Biochemist: Which surface of the target, a bacterial RidA family protein, does this nanobody cover? Both chains are numbered sequentially, without an antibody scheme.

Target: MSSSQHPYSLAFEKDGVVYISGATSIDYATHQPVEGDAQAVDAALDEVERRLRSVGLELRHIVKATYFLVDLGLREHANRQFETRFQDPRPARTVVGVAANPYGGKCVIDVIAHR

Starting nanobody: QVQLQESGGGLVQAGGSLRLSCAVSGSSISKYDLDWYRQAPGKQRELVASLFRDGQTYYADSVKGRFTITRDNAKNTVYLQMNSLKPEDTAVYYCHAIQYSTKPPRSRKEYWGQGTQVTVSS

Predicted complex (target, then binder):
């Protein structure tokens, strides 16, 4: 069934490895950006979690996360999130500053997970 | 306060069937993605089945075709029908509900039951 536009997969699994497309800190019903710094970082990971759950995985299956932040001041919130949402061993992580994210989102997270 | 309470566990012979129930109080189950997890001794908890708010389902490969998750909104209860049970299905089974609100105030709400033991003997 086609006609709707997603030229890529939200979650793609090959050989037990699951790739999650960048999850943006927006309301996915309206595409409005989530206000608030901590709230945006939380919203992006919540969407990652939702996508993982659609293929039967949880946050604990994440092995690598990449955070795309429009303001590196948001890294403090990403650190607290890592401490509260992940147990040891925590995923490997990259954090990078970007000029913009889709829809004006403050945070995008993509992840690689293993089943 | 939202509370999930499982029932229907017990001892059953291999090849048999059980139906687990999870009664939810304090909130309507229609607001949540609903899951059953299980945990065998010495193993990590694993997702068994999910029923998403949009009606889609997920089943772990190990139970696909044998287990069915359903809900009854009028009774505010989620069920796991388990058929063709195997000794490998022995575990504590947990009911789980999670909601990702996209509207302000934005929230993530997650609730777990206390679990019900299922033991499948040879």
């Amino acid at each position: 069934m086609s006609s709707s536009q997603h030229p890529y997969s939200l979650a793609f699994e090959k050989d037990g490895v699951v790739y999650i497309s960048g999850a943006t800190s927006i309301d996915y019903a309206t595409h409005q950006p989530v206000e608030g710094d901590a709230q945006a970082v939380d919203a992006a990971l919540d969407e990652v979690e939702r996508r993982l759950r659609s293929v039967g995985l949880e946050l604990r299956h994440i092995v690598k996360a990449t955070y795309f932040l429009v303001d590196l001041g948001l890294r403090e919130h990403a650190n607290r999130q890592f401490e509260t949402r992940f147990q040891d061993p925590r995923p490997a992580r990259t954090v990078v500053g970007v000029a913009a994210n889709p829809y004006g989102g403050k945070c995008v997270i993509d992840v690689i997970a293993h089943r | 306060q939202v509370q999930l309470q499982e029932s229907g566990g017990g001892l059953v012979q291999a090849g048999g069937s059980l139906r687990l129930s999870c009664a939810v109080s304090g909130s309507s189950i229609s607001k949540y993605d609903l899951d059953w997890y299980r945990q065998a001794p010495g193993k990590q908890r694993e997702l068994v089945a999910s029923l998403f708010r949009d009606g889609q389902t997920y089943y772990a490969d190990s139970v696909k075709g044998r287990f069915t998750i359903t809900r009854d909104n009028a009774k505010n209860t989620v069920y796991l029908q388990m058929n063709s049970l195997k000794p490998e299905d022995t575990a504590v089974y947990y009911c789980h509900a999670i909601q990702y609100s996209t509207k302000p105030p934005r929230s993530r709400k997650e609730y777990w039951g206390q679990g019900t033991q299922v033991t499948v003997s040879s």

Structural biologist: It covers a charged helical face bearing Asp46, Glu49, Arg50 and Arg53, plus neighbouring loops. All three of the nanobody's CDR loops take part, along with its framework. Every structure and outcome here is a model's prediction, untested by experiment.

Biochemist: In the nanobody, Ile29 in CDR1 makes no lasting contact, and Arg106 in CDR3 rests on target Ala43. Would Ile29Val + Arg106Tyr leave binding unaffected?

Structural biologist: No, predicted binding rises sharply. Tyr106 lies against target Val34 and Gln39 and hydrogen-bonds to the Glu35 backbone. Val29 makes no lasting contact either, so the tyrosine is the likelier cause, though not isolated. This variant becomes the parent sequence, on which further mutations are made.

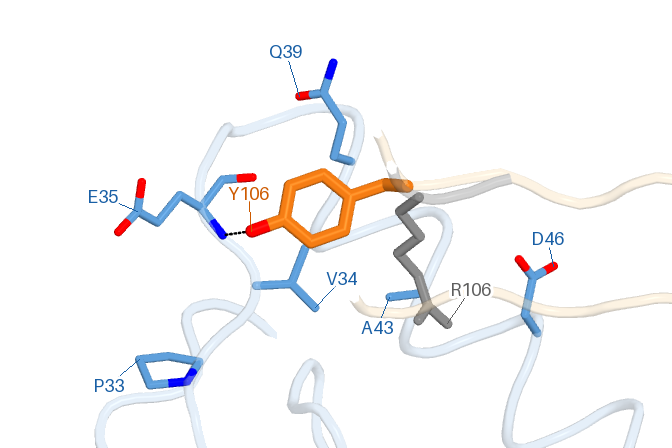
Arg106Tyr, with the old side chain gray, the new one orange, and target residues including Val34, Glu35 and Gln39 blue. Each close-up shows one of several predicted models, with close polar atoms joined by dashes; only those that persist from model to model count as bonds in the text.

Biochemist: Tyr100 touches target Asp46 and Arg50 and hydrogen-bonds to Glu49. Assume Tyr100Arg + Tyr106Asp replaces both it and the new tyrosine. Is binding predicted to drop?

Structural biologist: Yes, it is. Arg100 forms salt bridges with target Asp46 and Glu49 but sits near the like-charged Arg53, while Asp106 loses hold of the target. Those costs may outweigh the new ion pairs.

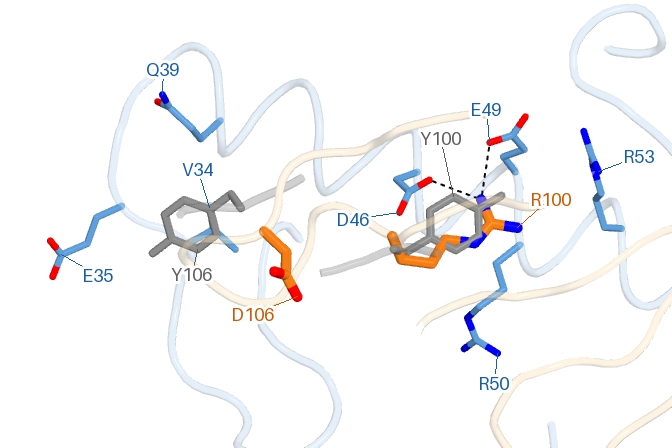
Tyr100Arg + Tyr106Asp, with target Val34, Asp46, Glu49 and Arg53.

Biochemist: Tyr58 in CDR2 covers target Val55 and Gly56, and Tyr106 still meets Val34, Glu35 and Gln39. True or false: Tyr58Lys + Tyr106Val strengthens binding.

Structural biologist: False; modelled binding weakens. Lys58 shifts to target Ser54. Val106 touches target Val34, Gln39 and Ala43, but its side chain cannot hydrogen-bond, which may explain part of the loss.

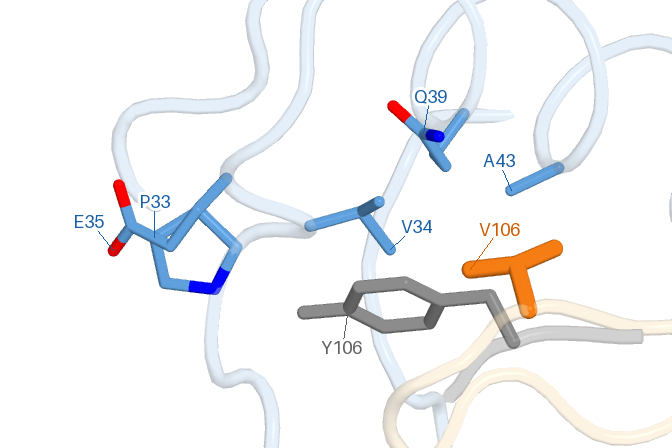
Tyr106Val, with target Val34, Gln39 and Ala43.

Biochemist: Nanobody Arg108 pairs with target Asp46 and Glu49, near Arg85. Would changing it and that same tyrosine, Tyr106Phe + Arg108Glu, leave binding unaffected?

Structural biologist: No, predicted binding falls steeply, with no reliable placement of the nanobody. Glu108 would plausibly repel the two target acids, and Phe106 lacks the hydrogen-bonding hydroxyl, but their effects can't be separated.

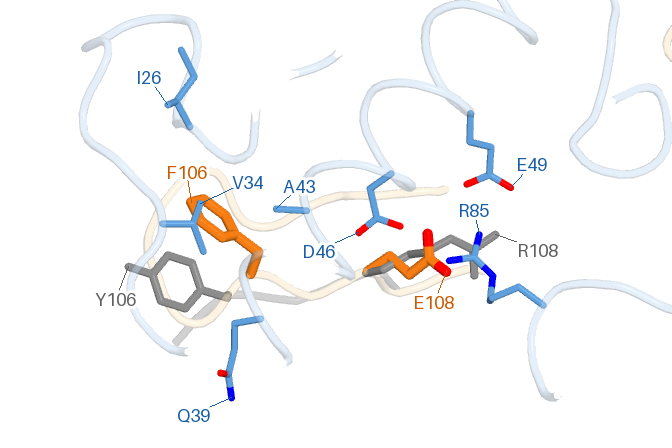
Tyr106Phe + Arg108Glu laid onto the parent's pose, with target Val34, Asp46, Glu49 and Arg85.

Biochemist: Nanobody Asp35 forms a salt bridge with target Arg53, and Phe52 lies over Arg53 and Ser54. Assume Asp35Glu + Phe52Asp is introduced. Is binding predicted to drop?

Structural biologist: Yes, greatly, and the complex is too uncertain to read contacts from. A longer acid might misalign the salt bridge, while aspartate gives up the ring's broad packing surface.

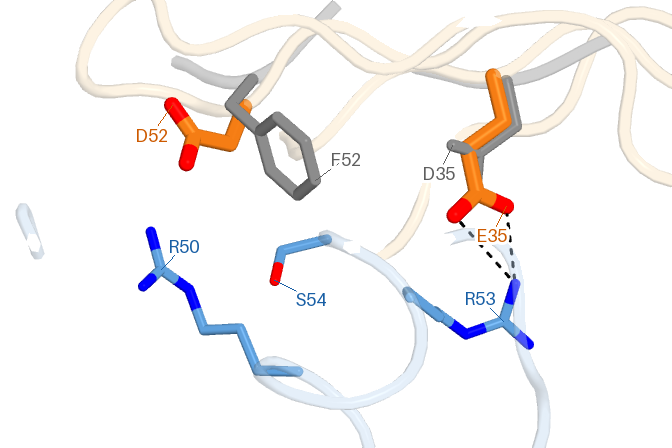
Asp35Glu + Phe52Asp, with target Arg50, Arg53 and Ser54.

Biochemist: Thr102 touches target Ile26 and Val34 and hydrogen-bonds to Asp27, while Tyr106 and Arg108 hold the contacts we've discussed. True or false: Thr102His + Tyr106Trp + Arg108Gln strengthens binding.

Structural biologist: False; computed binding is far weaker, again without a trustworthy arrangement. Neutral glutamine cannot replace Arg108's salt bridges, and the bulkier rings may fit poorly.

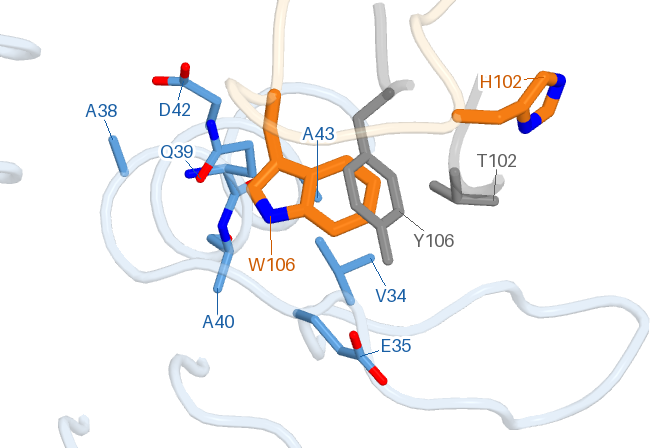
Thr102His + Tyr106Trp laid onto the parent's pose, with target Val34, Gln39, Asp42 and Ala43.

Biochemist: Tyr58Gly removes the ring covering target Val55 and Gly56. Is it true that binding would be unaffected?

Structural biologist: No, it's predicted to rise. Gly58 only grazes target Arg53 and Ser54, but nanobody Leu47 gains packing and a backbone hydrogen bond with target Glu58, and Phe52 reaches target Arg50. Some polar contacts go, including nanobody Asp33's salt bridge to Arg53. Removing the ring may let the nanobody settle differently. This becomes the parent sequence.

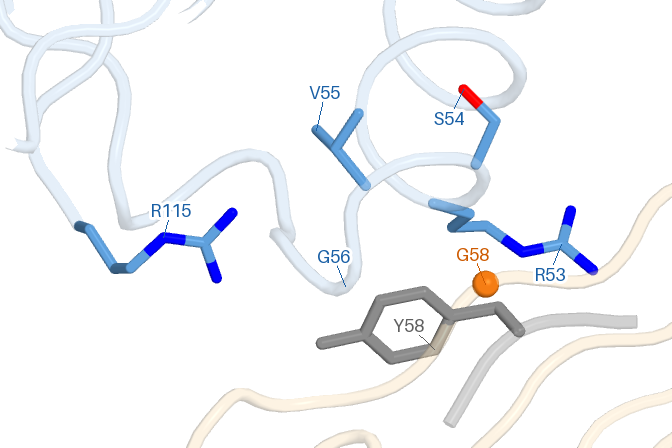
Tyr58Gly, with target Arg53, Ser54, Val55 and Gly56.

Biochemist: Now Leu34 grazes target Arg53, Phe52 spans Arg50, Arg53 and Ser54, and Tyr100 rests on Asp46 and Arg50. With Leu34Asp + Phe52Leu + Tyr100His, is binding predicted to drop?

Structural biologist: No, it's predicted to stay about level. Asp34 has no stable partner, Leu52 still touches target Arg50, and His100 hydrogen-bonds to target Asp46. Leucine and histidine may preserve enough of the original packing. The parent sequence stays.

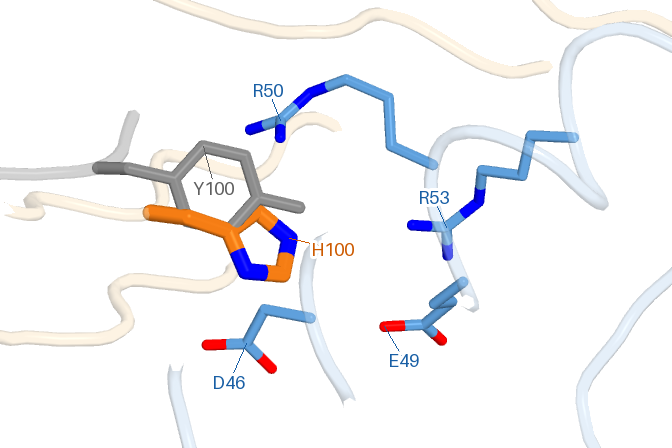
Tyr100His, with target Asp46, Glu49, Arg50 and Arg53.

Biochemist: In this parent, Tyr106 nestles among target Val34, Gln39, Asp42 and Ala43 and hydrogen-bonds to Asp46. True or false: Tyr106Ala strengthens binding.

Structural biologist: False; predicted binding gets much weaker. Ala106 reaches only target Gln39, and contacts gained elsewhere don't compensate. This single mutation isolates the tyrosine's importance, probably as a broad packing surface tipped with a hydrogen-bonding group.

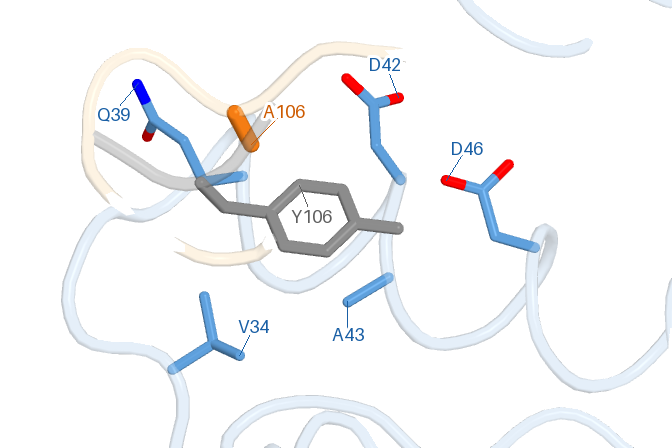
Tyr106Ala, with target Val34, Gln39, Asp42, Ala43 and Asp46.

Biochemist: Tyr32 has no stable partner, Leu34 grazes target Arg53, and Thr102 hydrogen-bonds to target Asp27. Would Tyr32His + Leu34Met + Thr102Phe leave binding unaffected?

Structural biologist: No, modelled binding rises. Phe102 spreads across target Ile26, Asp27 and Val34, while His32 and Met34 add no contacts. Salt bridges return from nanobody Asp33 to target Arg53 and from Arg108 to target Glu49. A ring plausibly suits those partly hydrophobic loops, though three residues change together. All three enter the parent sequence.

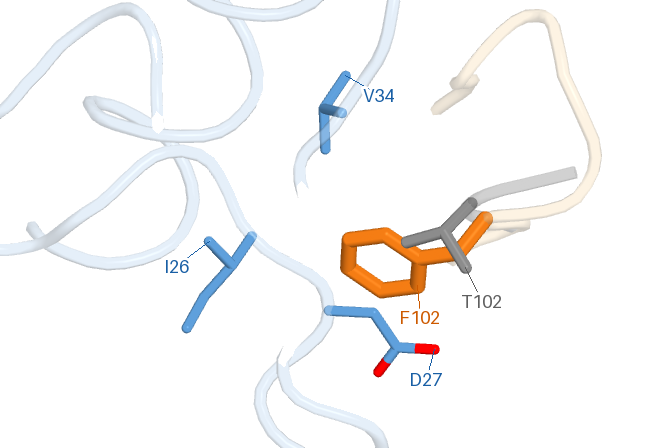
Thr102Phe, with target Ile26, Asp27 and Val34.

Biochemist: Assume Phe52Pro + Tyr100Ile + Phe102Leu replaces that ring and the two resting against target Arg50. Is binding predicted to drop?

Structural biologist: Yes, sharply. Pro52 hardly reaches target Arg50, Ile100 keeps only Asp46, and Leu102 loses Ile26. Packing thins at three sites, which probably adds up, and proline may also distort CDR2.

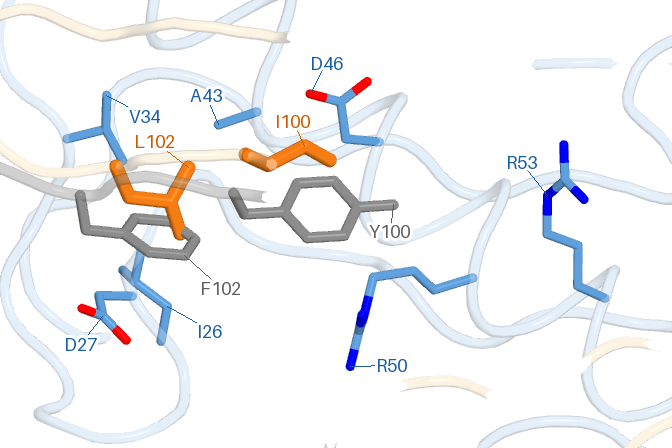
Tyr100Ile + Phe102Leu, with target Ile26, Val34, Asp46 and Arg50.

Biochemist: Phe52 spans target Arg50, Arg53 and Ser54, and Thr57 just brushes that serine. True or false: Phe52Glu + Thr57Lys strengthens binding.

Structural biologist: False; it's expected to weaken. Glu52 forms a salt bridge with target Arg50, while Lys57 remains peripheral. The ion pair seems a poor exchange for nonpolar packing, perhaps because charged groups must shed water to meet.

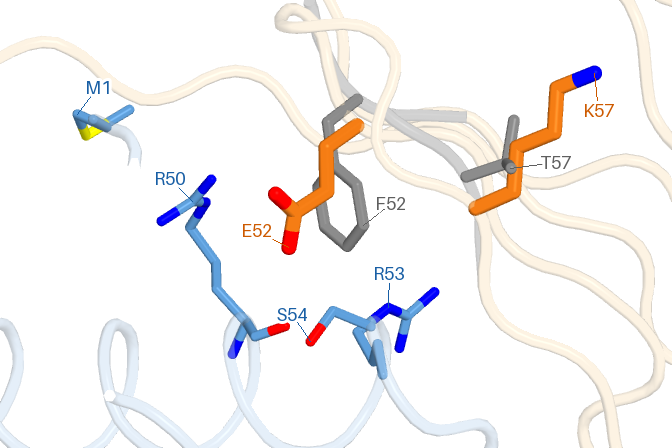
Phe52Glu + Thr57Lys, with target Arg50, Arg53 and Ser54.

Biochemist: Val29 makes no lasting contact, Gln56 skims target Met1 and Ser2, and Tyr106 occupies its niche between Val34 and Asp46. Would Val29Ile + Gln56Glu + Tyr106Lys leave binding unaffected?

Structural biologist: No, predicted binding drops greatly. Ile29 stays unengaged, and Glu56 settles against target Met1 and Ser2. Lys106 forms a salt bridge with target Asp46 and keeps Val34, Gln39 and Ala43, but loses Asp42. Given the alanine result, I suspect a flexible chain cannot substitute for the ring.

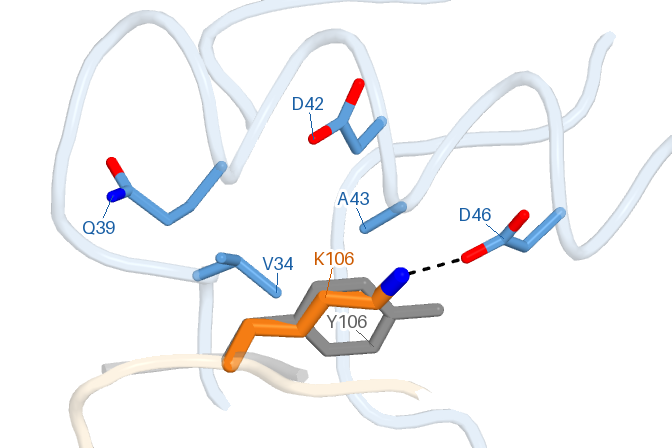
Tyr106Lys, with target Val34, Gln39, Asp42, Ala43 and Asp46.

Biochemist: Thr57 brushes target Ser54, and Phe102 covers Ile26, Asp27 and Val34. Assuming Thr57Leu + Phe102Leu, is binding predicted to drop?

Structural biologist: Yes, it is. Leu57 stays marginal, while Leu102 retains only target Asp27. Losing the ring's hydrophobic partners is the likelier cause.

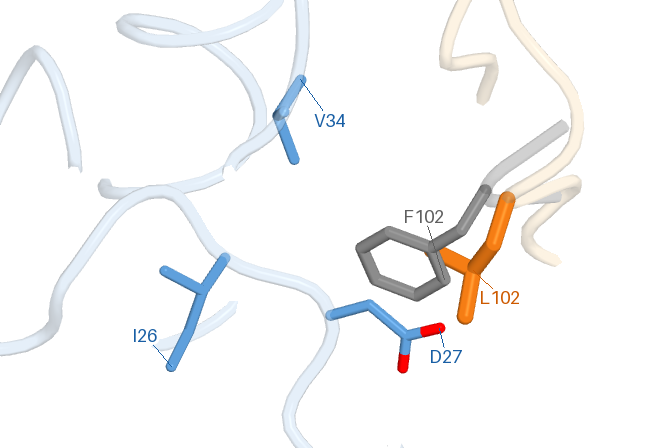
Phe102Leu, with target Ile26, Asp27 and Val34.

Biochemist: Tyr59 skims target Val55 and Gly56, Tyr100 rests on Asp46 and Arg50, and Phe102 covers the same loops. True or false: Tyr59Trp + Tyr100Ile + Phe102Ile strengthens binding.

Structural biologist: False; computed binding weakens. Trp59 gains nothing, Ile100 scarcely meets target Asp46, and Ile102 touches only Asp27. Hydrophobicity alone seems insufficient without a ring's reach and shape.

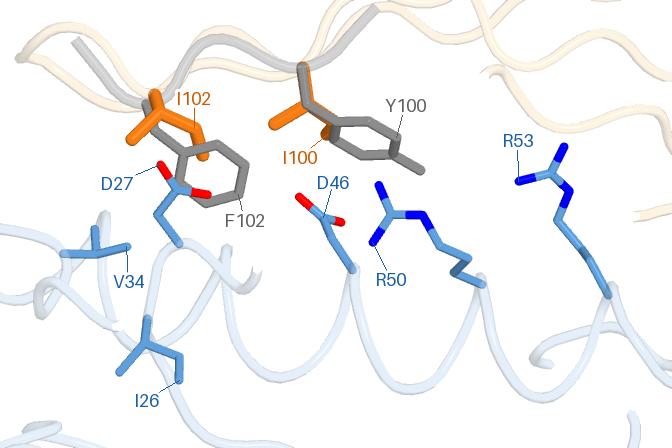
Tyr100Ile + Phe102Ile, with target Asp27, Val34, Asp46 and Arg50.

Biochemist: His32 and Lys103 have no stable partners, and Thr57 only brushes target Ser54. Is it true that His32Tyr + Thr57Ile + Lys103Ser would leave binding unaffected?

Structural biologist: Yes, essentially unaffected in the prediction. All three remain peripheral. Nanobody Tyr100 gains a hydrogen bond to target Arg53, while Gln44 loses target Arg60 and Arg108 loses its bridge to Glu49, shifts that may offset each other. The parent sequence stays.

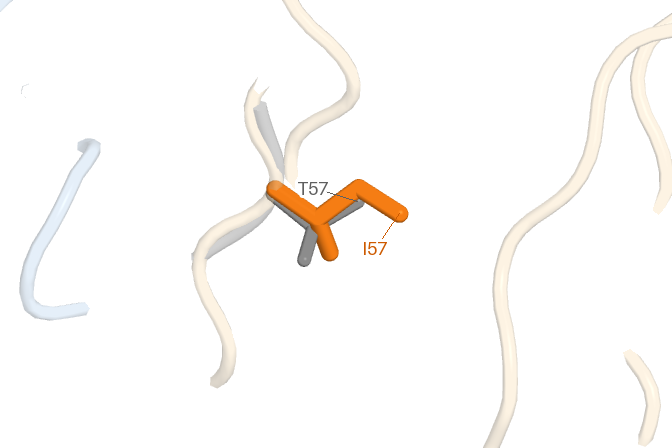
Thr57Ile, with no target residue close enough to be drawn.

Biochemist: Which design comes out best overall?

Structural biologist: The one carrying Ile29Val + Tyr32His + Leu34Met + Tyr58Gly + Thr102Phe + Arg106Tyr. Its interface is confidently modelled, and its predicted binding is far better than the starting nanobody's.

Final sequence: QVQLQESGGGLVQAGGSLRLSCAVSGSSVSKHDMDWYRQAPGKQRELVASLFRDGQTGYADSVKGRFTITRDNAKNTVYLQMNSLKPEDTAVYYCHAIQYSFKPPYSRKEYWGQGTQVTVSS

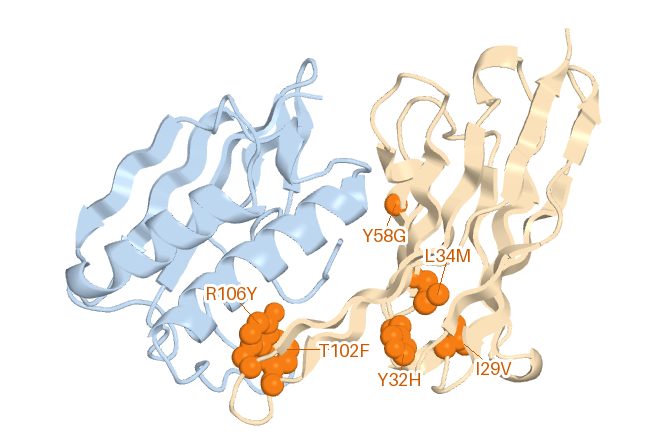
The final complex, with the target pale blue, the nanobody pale orange, and side chains that differ from the start as orange spheres.

Biochemist: So what does this target want from a binder?

Structural biologist: The predictions favor aromatic packing around a set of salt bridges. The clearest preference is binder Tyr106, lying between target Val34 and the helix and hydrogen-bonding to Asp46. Combined mutations also point to phenylalanine at 102 over target Ile26 and Val34, a polar ring such as tyrosine or histidine at 100, and phenylalanine or perhaps leucine at 52 against target Arg50.

Binder Asp33 and Asp35 meet target Arg53, and Arg108 meets target Asp46 and Glu49. In the framework, Gln44, Leu47 and Asp61 engage target Arg60, Glu58 and Arg115, respectively. At binder position 58, glycine is favored over tyrosine, so not every ring helps.

The predictions argue against exchanging the rings at 52, 100 or 106 for charges, even when a salt bridge forms, against leucine or isoleucine at 102, and, less certainly, against removing the positive charge at 108.